Designing a nanobody against a bacterial glutaredoxin domain-containing protein

The target is a glutaredoxin domain-containing protein from bacteria, with the sequence: MAAKVEIYGTSFCRHCLAARQLLDARQIDYTEYLIDLMPLERAEMLRRCGRKKVPQILINNLAIGGDEDLMALDATGELDRLLSQS

The starting nanobody, numbered sequentially along its chain, is: QVQLVESGGGSVQAGGSLRLSCAASGTTSLIYIMGWFRQAPGKEREGVAALFVKSGKTYYADSVKGRFTVSLDNAKNTVYLQMNSLKPEDTALYYCAALVDLGPDSPNGGGEVYWGQGTQVTVSA

Structure prediction before any mutation:
């Protein structure tokens, strides 16, 4: 089964682009919520992630942080481990 | 560099329709997202619609969902906003925007946003 990957982001955010690019390069499917266009999702992001700034990434409902956190997980090999625990 | 030129704004009565166009020129092959924003007097600029160029995925603000459609003509590097069932609350200056993908190895860390100068939409009651 594939891991459930979700991003909260905005349309025109450089850090959100960085997260999308990493996931796309790894061919990881994800669902994205654009909180600048979907204001109810802004509140849901705060509830699920405890943060107001985008991006916020969840893997199997675990909030792992933003694009820099995703890059760190990828660099250490931990991202592959998290994705395999689905 | 990317230049964005909007057109198609104007005045219309409530219930009417308008189609905005945004033509992109320059290094358009690097555009990752194109979209529309609007700003009414005394309010902050808000997102209206966005289109991801590679996937074709589209996103809409809840206030316009079902009434507005964003689309892309790749051959012309032009994004459109079809606005139907217009309401007085849609009155605003509408801006086209493009997020240009400079790549992960870019010295600027990925991307740059370019804005058009805006086109006015006025909806009378």
């Amino acid at each position: 089964m594939a891991a459930k990957v979700e991003i909260y982001g905005t349309s025109f955010c450089r850090h959100c682009l960085a997260a999308r690019q990493l996931l796309d390069a790894r061919q990881i499917d994800y669902t994205e919520y654009l909180i600048d266009l979907m204001p109810l999702e802004r509140a849901e992001m705060l509830r699920r992630c405890g943060r107001k700034k985008v991006p916020q990434i969840l893997i199997n409902n675990l909030a792992i942080g933003g694009d820099e956190d995703l890059m760190a997980l990828d660099a250490t090999g931990e991202l592959d481990r998290l994705l395999s625990q689905s | 560099q990317v230049q964005l030129v909007e057109s198609g704004g104007g005045s219309v009565q409530a219930g009417g329709s308008l189609r905005l166009s945004c033509a992109a020129s320059g290094t358009t092959s690097l555009i990752y997202i194109m979209g529309w924003f609007r700003q009414a007097p005394g309010k902050e600029r808000e997102g209206v619609a966005a289109l991801f160029v590679k996937s074709g995925k589209t996103y809409y603000a809840d206030s316009v969902k079902g009434r507005f459609t964003v689309s892309l003509d790749n051959a012309k590097n032009t994004v459109y906003l079809q606005m139907n069932s217009l309401k007085p609350e849609d009155t605003a200056l509408y801006y086209c925007a493009a997020l240009v993908d400079l790549g992960p190895d870019s010295p600027n860390g990925g991307g740059e946003v370019y804005w058009g100068q805006g086109t006015q939409v006025t909806v009378s009651a």

All structures and binding outcomes here are computed predictions, and none comes from an experiment.

What is the expected binding outcome of making I33E, F52M, K57R and D101N in the starting nanobody? Probably improved binding. In CDR1, I33 only lies against target F12, whereas E33 also meets target S11, hydrogen-bonds to the F12 backbone and forms a salt bridge with target R20. In CDR2, M52 keeps the phenylalanine's contact with R20 but leaves target E32 and L34, and R57 grazes target Y30. In CDR3, D101N trades a hydrogen bond to target Q21 for contact with target L17. The glutamate's polar bonds are a plausible source of the gain, though no substitution is isolated. All four carry forward.

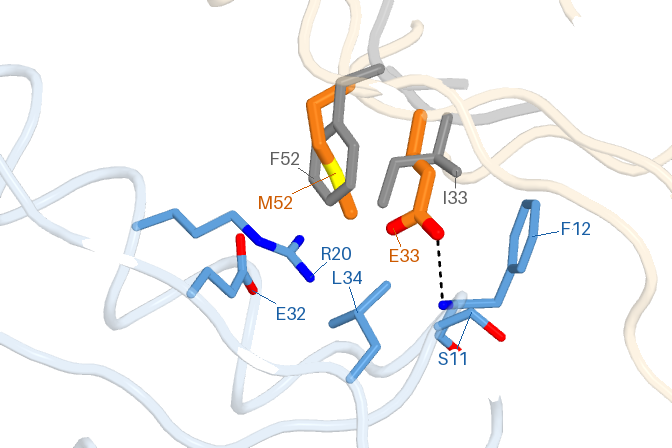
I33E and F52M are shown near target S11, F12, R20, E32 and L34, with old side chains gray, new ones orange and target residues blue. Throughout, dashed lines are the polar contacts of just the one model drawn; only those that persist from model to model count as bonds in the text.

Does G111P compromise binding relative to the best design so far? No, it is a predicted improvement, and it is kept. This CDR3 glycine hardly reaches target R14 and L17, while proline rests against both helix residues. Its ring probably supplies missing nonpolar surface and may also stiffen the loop.

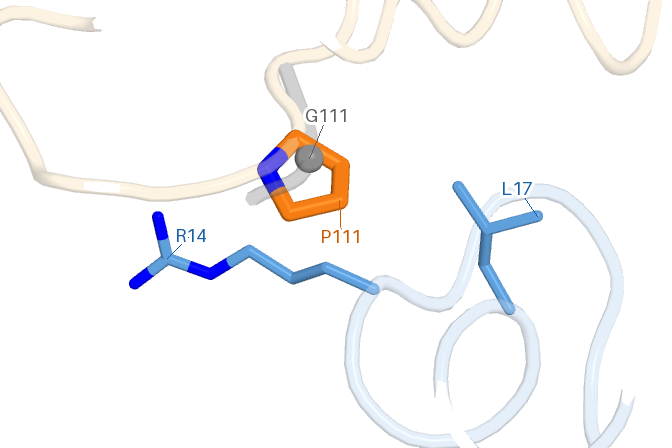
G111P is shown beside target R14 and L17.

Would Y59S hurt binding to the target? Yes, binding is predicted to suffer, so Y59 stays. Either side chain at this CDR2 position touches target L34, so the contacts alone do not explain the loss. A small, polar serine may cover the leucine less well than an aromatic ring does.

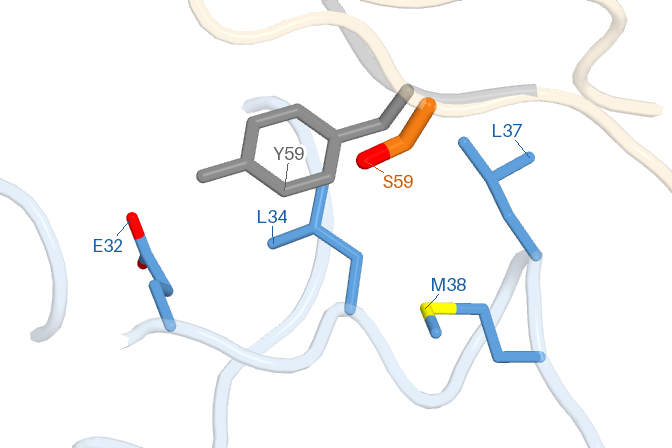
Y59S is shown with target E32, L34, L37 and M38.

What is the net effect of adding Y32N, Y59F and P111Q to the best design so far? A net loss in predicted binding, and none is kept. Binder N32 in CDR1 still meets target L17, and F59 holds on to target L34 while adding target E32. Q111 retains target R14 but loses L17, and binder N108 gains a backbone hydrogen bond to R14. Poorer nonpolar cover of L17 could be responsible, but the effects cannot be separated.

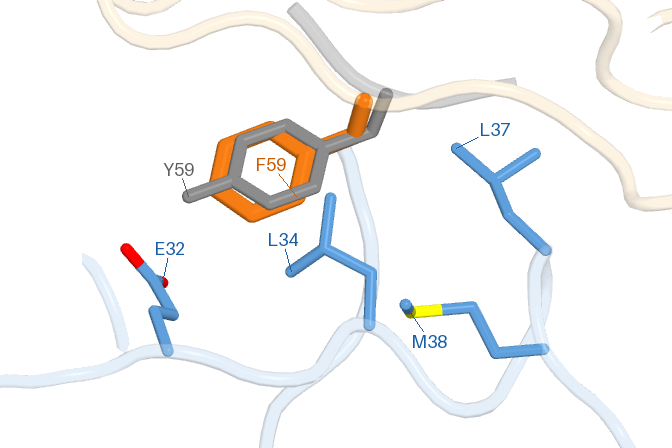
Y59F is shown with target E32, L34, L37 and M38.

Hypothetically, would E33A make this nanobody worse or better at binding? Far worse, by prediction, and E33 stays. The variant has no reliable placement on the target, so its contacts are unknown. Alanine lacks the carboxylate that bonds to the backbone of target F12 and pairs with target R20, which suggests that polar bonding here helps anchor the nanobody.

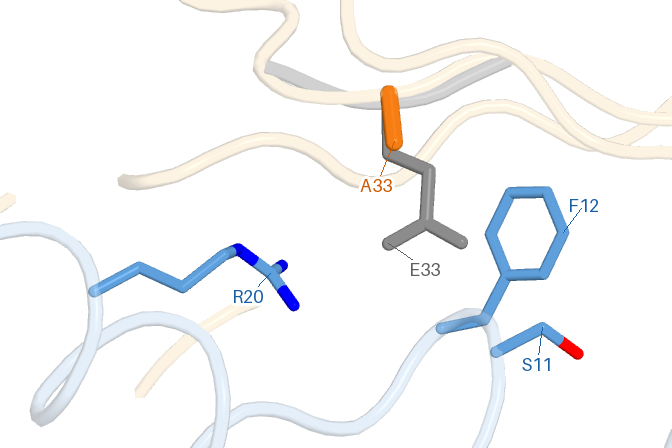
E33A is laid onto the earlier design's pose, beside target S11, F12 and R20.

What does E33I do to the strength of the complex? It is predicted to weaken it greatly and is set aside. Again no trustworthy binding arrangement emerges. Isoleucine contacts target F12 in the starting design, yet restoring it here cannot replace glutamate. Bulk alone appears insufficient, since a hydrocarbon side chain cannot accept a hydrogen bond from the target's backbone.

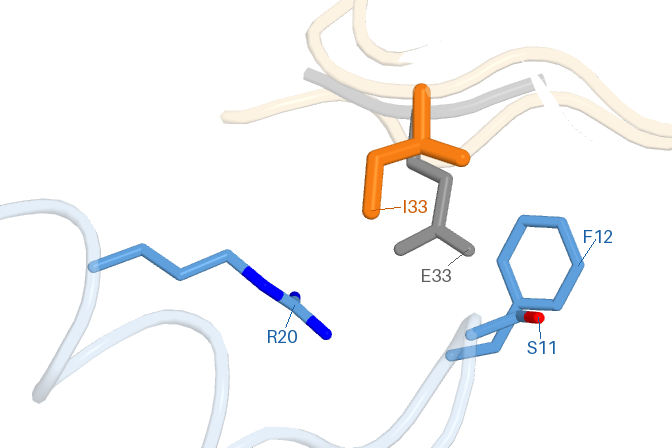
E33I is shown with target S11, F12 and R20.

What binding outcome should be expected from A97F? Probably much diminished binding, so A97 remains. This alanine at the base of CDR3 sits against target F12, as do binder F37 and V113. With phenylalanine there, the complex cannot be modelled with confidence. The likely reason is that the added ring takes space that F12 needs.

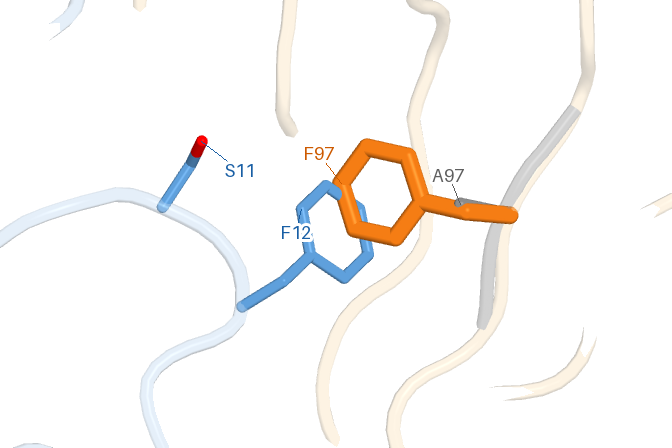
A97F is laid onto the earlier design's pose, beside target S11 and F12.

Does L99G compromise binding compared with the best design so far? No, the prediction improves, and G99 carries forward. The CDR3 leucine presses against target F12 and L17, whereas glycine only brushes F12. Meanwhile binder Y32 gains contact with F12, and binder Y59 gains a hydrogen bond to target E32. Binder E33 loses its salt bridge to target R20, and binder P111 leaves L17, so neither contact seems indispensable. Removing the side chain may let the surrounding residues settle into a better fit.

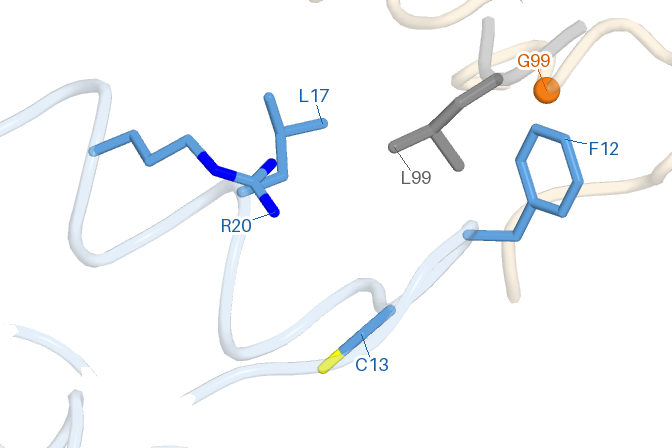
L99G is shown with target F12, C13, L17 and R20.

Would combining S55N, G99L and P104Y hurt binding? Yes, predicted binding suffers greatly, and the variant is dropped. In CDR2, S55N shifts a faint contact from target D24 to target Y30, while CDR3 position 104 has no lasting contact before or after. L99 meets target F12 and L17 again, and the earlier rearrangement reverses: binder E33 regains target R20 and P111 regains L17, but binder Y32 leaves F12 and Y59 loses its bond to target E32. Binder R57 also stops resting on Y30. Leucine is a reasonable suspect, though it may not account for the whole loss.

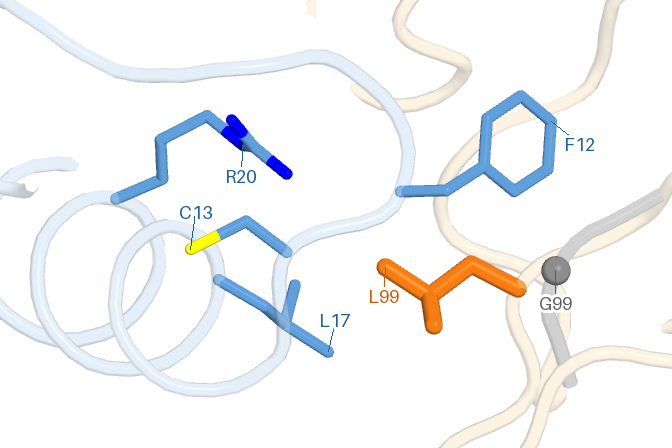
G99L is shown with target F12, C13, L17 and R20.

What is the net effect when the best design so far takes on S55G, R57K, G99F and V113A? A large net loss in computed binding, so none stays. F99 spreads across target F12, C13, R14 and L17, yet binder Y32 again loses F12 and Y59 its bond to target E32. R57 has a salt bridge with target D24 and both hydrogen-bonds to and lies against target Y30; K57 offers only a bond to the Y30 backbone. G55 gives up a faint touch on D24, and A113 still meets F12. Added contact at position 99 apparently fails to repay what is lost around it.

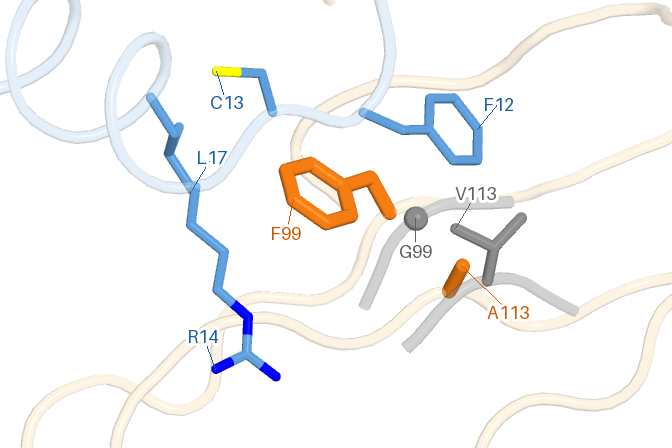
G99F and V113A are shown with target F12, C13, R14 and L17.

Would M52R make the nanobody a worse or a better binder? Worse, according to the prediction, and M52 is retained. In the best design so far, methionine lies against target R20 and L34. Arginine keeps both contacts and adds a salt bridge to target E32, but it also brings its positive charge close to R20. That repulsion probably outweighs the new pairing.

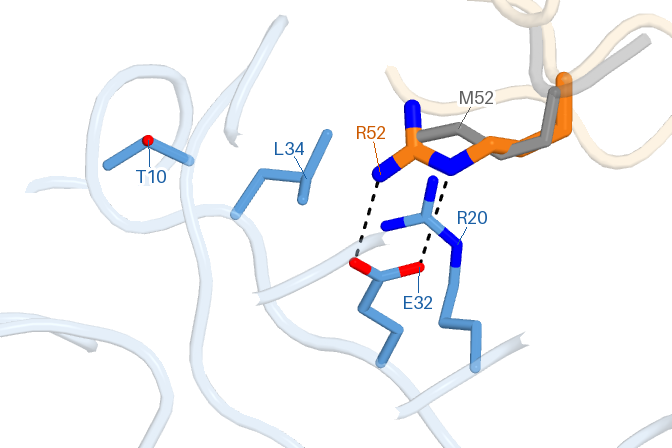
M52R is shown with target T10, R20, E32 and L34.

What do E33D, R57Y and Y59V together do to the strength of the complex? They weaken it sharply in the model, leaving no dependable placement, and are discarded. Aspartate keeps the charge of E33 but may be too short to reach the backbone of target F12. Tyrosine cannot reproduce the salt bridge from R57 to target D24. Valine lacks the hydroxyl that Y59 offers target E32 and the ring it lays against target L34 and M38. Any of these could contribute.

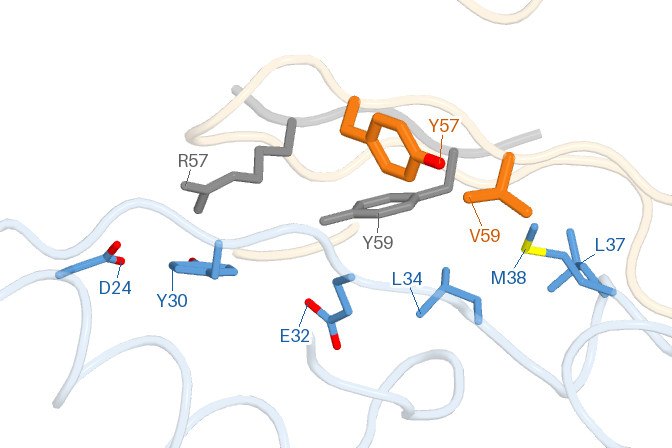
Y59V and R57Y are shown with target D24, Y30, E32, L34 and M38.

What is the expected outcome of Y32D, E33T and R57K? Probably much diminished binding, so the best design so far stands. Binder D32 keeps target L17 but loses the tyrosine's contact with target F12, which binder P111 now touches. T33 still meets target S11 and F12, but bonds to the backbone of S11 instead of F12. K57 loses the salt bridge to target D24 and only skims target Y30. Both CDR1 and CDR2 give up interactions, so the loss cannot be assigned to one substitution.

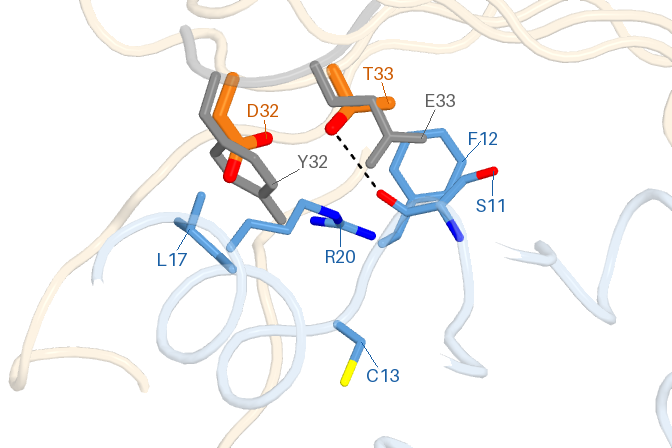
E33T and Y32D are shown with target S11, F12, C13, L17 and R20.

Do G99L, N101T, G110D and P111S, all in CDR3, compromise binding? Yes, they are predicted to, and they are not adopted. L99 lies against target F12, T101 has only a marginal version of the asparagine's contact with target L17, D110 makes no stable contact, and S111 picks up target R14. Binder E33 recovers its salt bridge to target R20, but Y32 loses F12 and M52 loses target L34. This fits the idea that bulk at position 99 keeps Y32 away from F12, although the other substitutions may matter too.

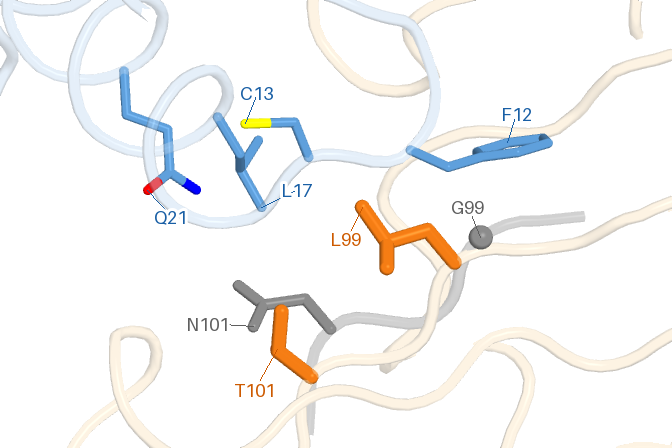
G99L and N101T are shown with target F12, C13, L17 and Q21.

Would K54G, S55N and P104Y hurt binding to the target? No, they are predicted to help, and all three carry forward. Where S55 scarcely reaches target D24, the longer amide side chain of N55 hydrogen-bonds to both D24 and target Y30. Positions 54 and 104 make no persistent contact before or after. The new bonds are a plausible explanation, but context matters: S55N and P104Y also appear in the much poorer variant with K54 and L99, where those bonds are absent. Glycine at 54 may help CDR2 bring N55 into place.

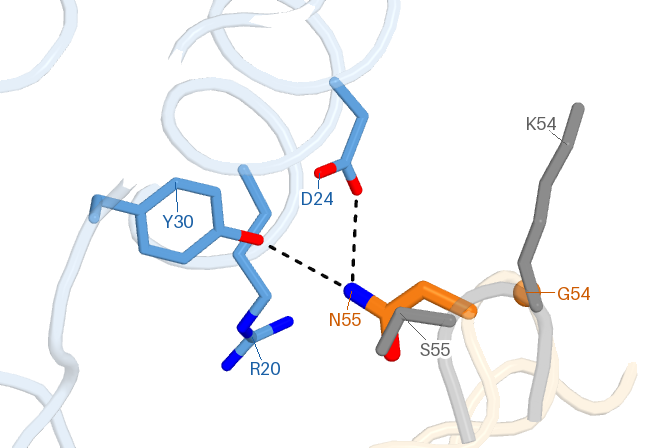
S55N and K54G are shown with target R20, D24 and Y30.

What is the net effect of Y32D, M52R, G99L and D105R? A large predicted loss, with no credible placement on the target, so none is kept. Y32D removes a ring that contacts target F12 and L17, along with a hydroxyl that may supply its hydrogen bond to the backbone of target C13. Arginine at 52 and leucine at 99 each fare worse in earlier single comparisons, while D105 in CDR3 has no stable contact to lose. Several penalties probably add up.

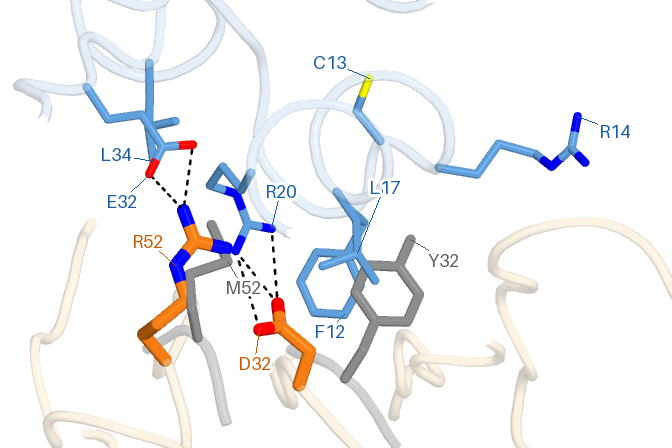
Y32D and M52R are shown with target F12, C13, L17, R20, E32 and L34.

What does N55R do to the strength of the complex? It is expected to weaken it, so N55 stays. Arginine rests against target D24 and forms salt bridges with D24 and target D29, replacing the asparagine's hydrogen bonds to D24 and target Y30. Binder Y32 also loses its bond to the backbone of target C13. Well-placed hydrogen bonds seem to be worth more here than charge pairing by a long, flexible side chain.

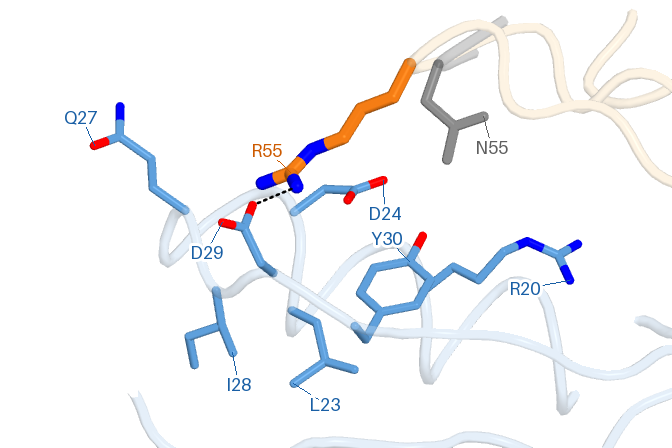
N55R is shown with target R20, D24, D29 and Y30.

The best design overall carries I33E, F52M, K54G, S55N, K57R, L99G, D101N, P104Y and G111P. It is predicted to bind far better than the starting nanobody, and its interface is modelled with confidence.

Its sequence is: QVQLVESGGGSVQAGGSLRLSCAASGTTSLIYEMGWFRQAPGKEREGVAALMVGNGRTYYADSVKGRFTVSLDNAKNTVYLQMNSLKPEDTALYYCAAGVNLGYDSPNGGPEVYWGQGTQVTVSA

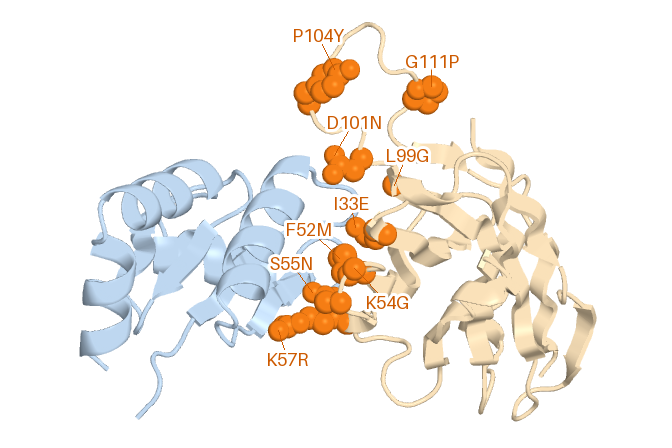
The final complex is shown with the target pale blue, the binder pale orange and the side chains that differ from the start as orange spheres.

The predictions favor a binder that surrounds target F12 without crowding it. Binder Y32, framework F37, A97 and V113 supply the contacts, and glutamate at 33 hydrogen-bonds to target S11 and the F12 backbone. Single substitutions support E33 and the small A97 most strongly, and also favor glycine over leucine at 99. Y32 and N101 cover target L17. Proline is preferred to glycine at 111 when introduced, although its contacts do not persist in the final complex.

Along CDR2, the predictions favor an uncharged side chain such as methionine at 52, beside target R20, and tyrosine at 59, against target E32, L34 and M38. Asparagine at 55 bonds to target D24 and Y30, and arginine at 57 also engages Y30, though it is never tested alone.

They disfavor a nonpolar residue at 33, bulk at 97 or 99, serine at 59 and arginine at 52 or 55. Variants that replace Y32 or put a shorter polar residue at 33 also fare worse, always alongside other substitutions. Against this target, an added salt bridge or a larger side chain is no assurance of better predicted binding, especially when it displaces the contacts of other residues.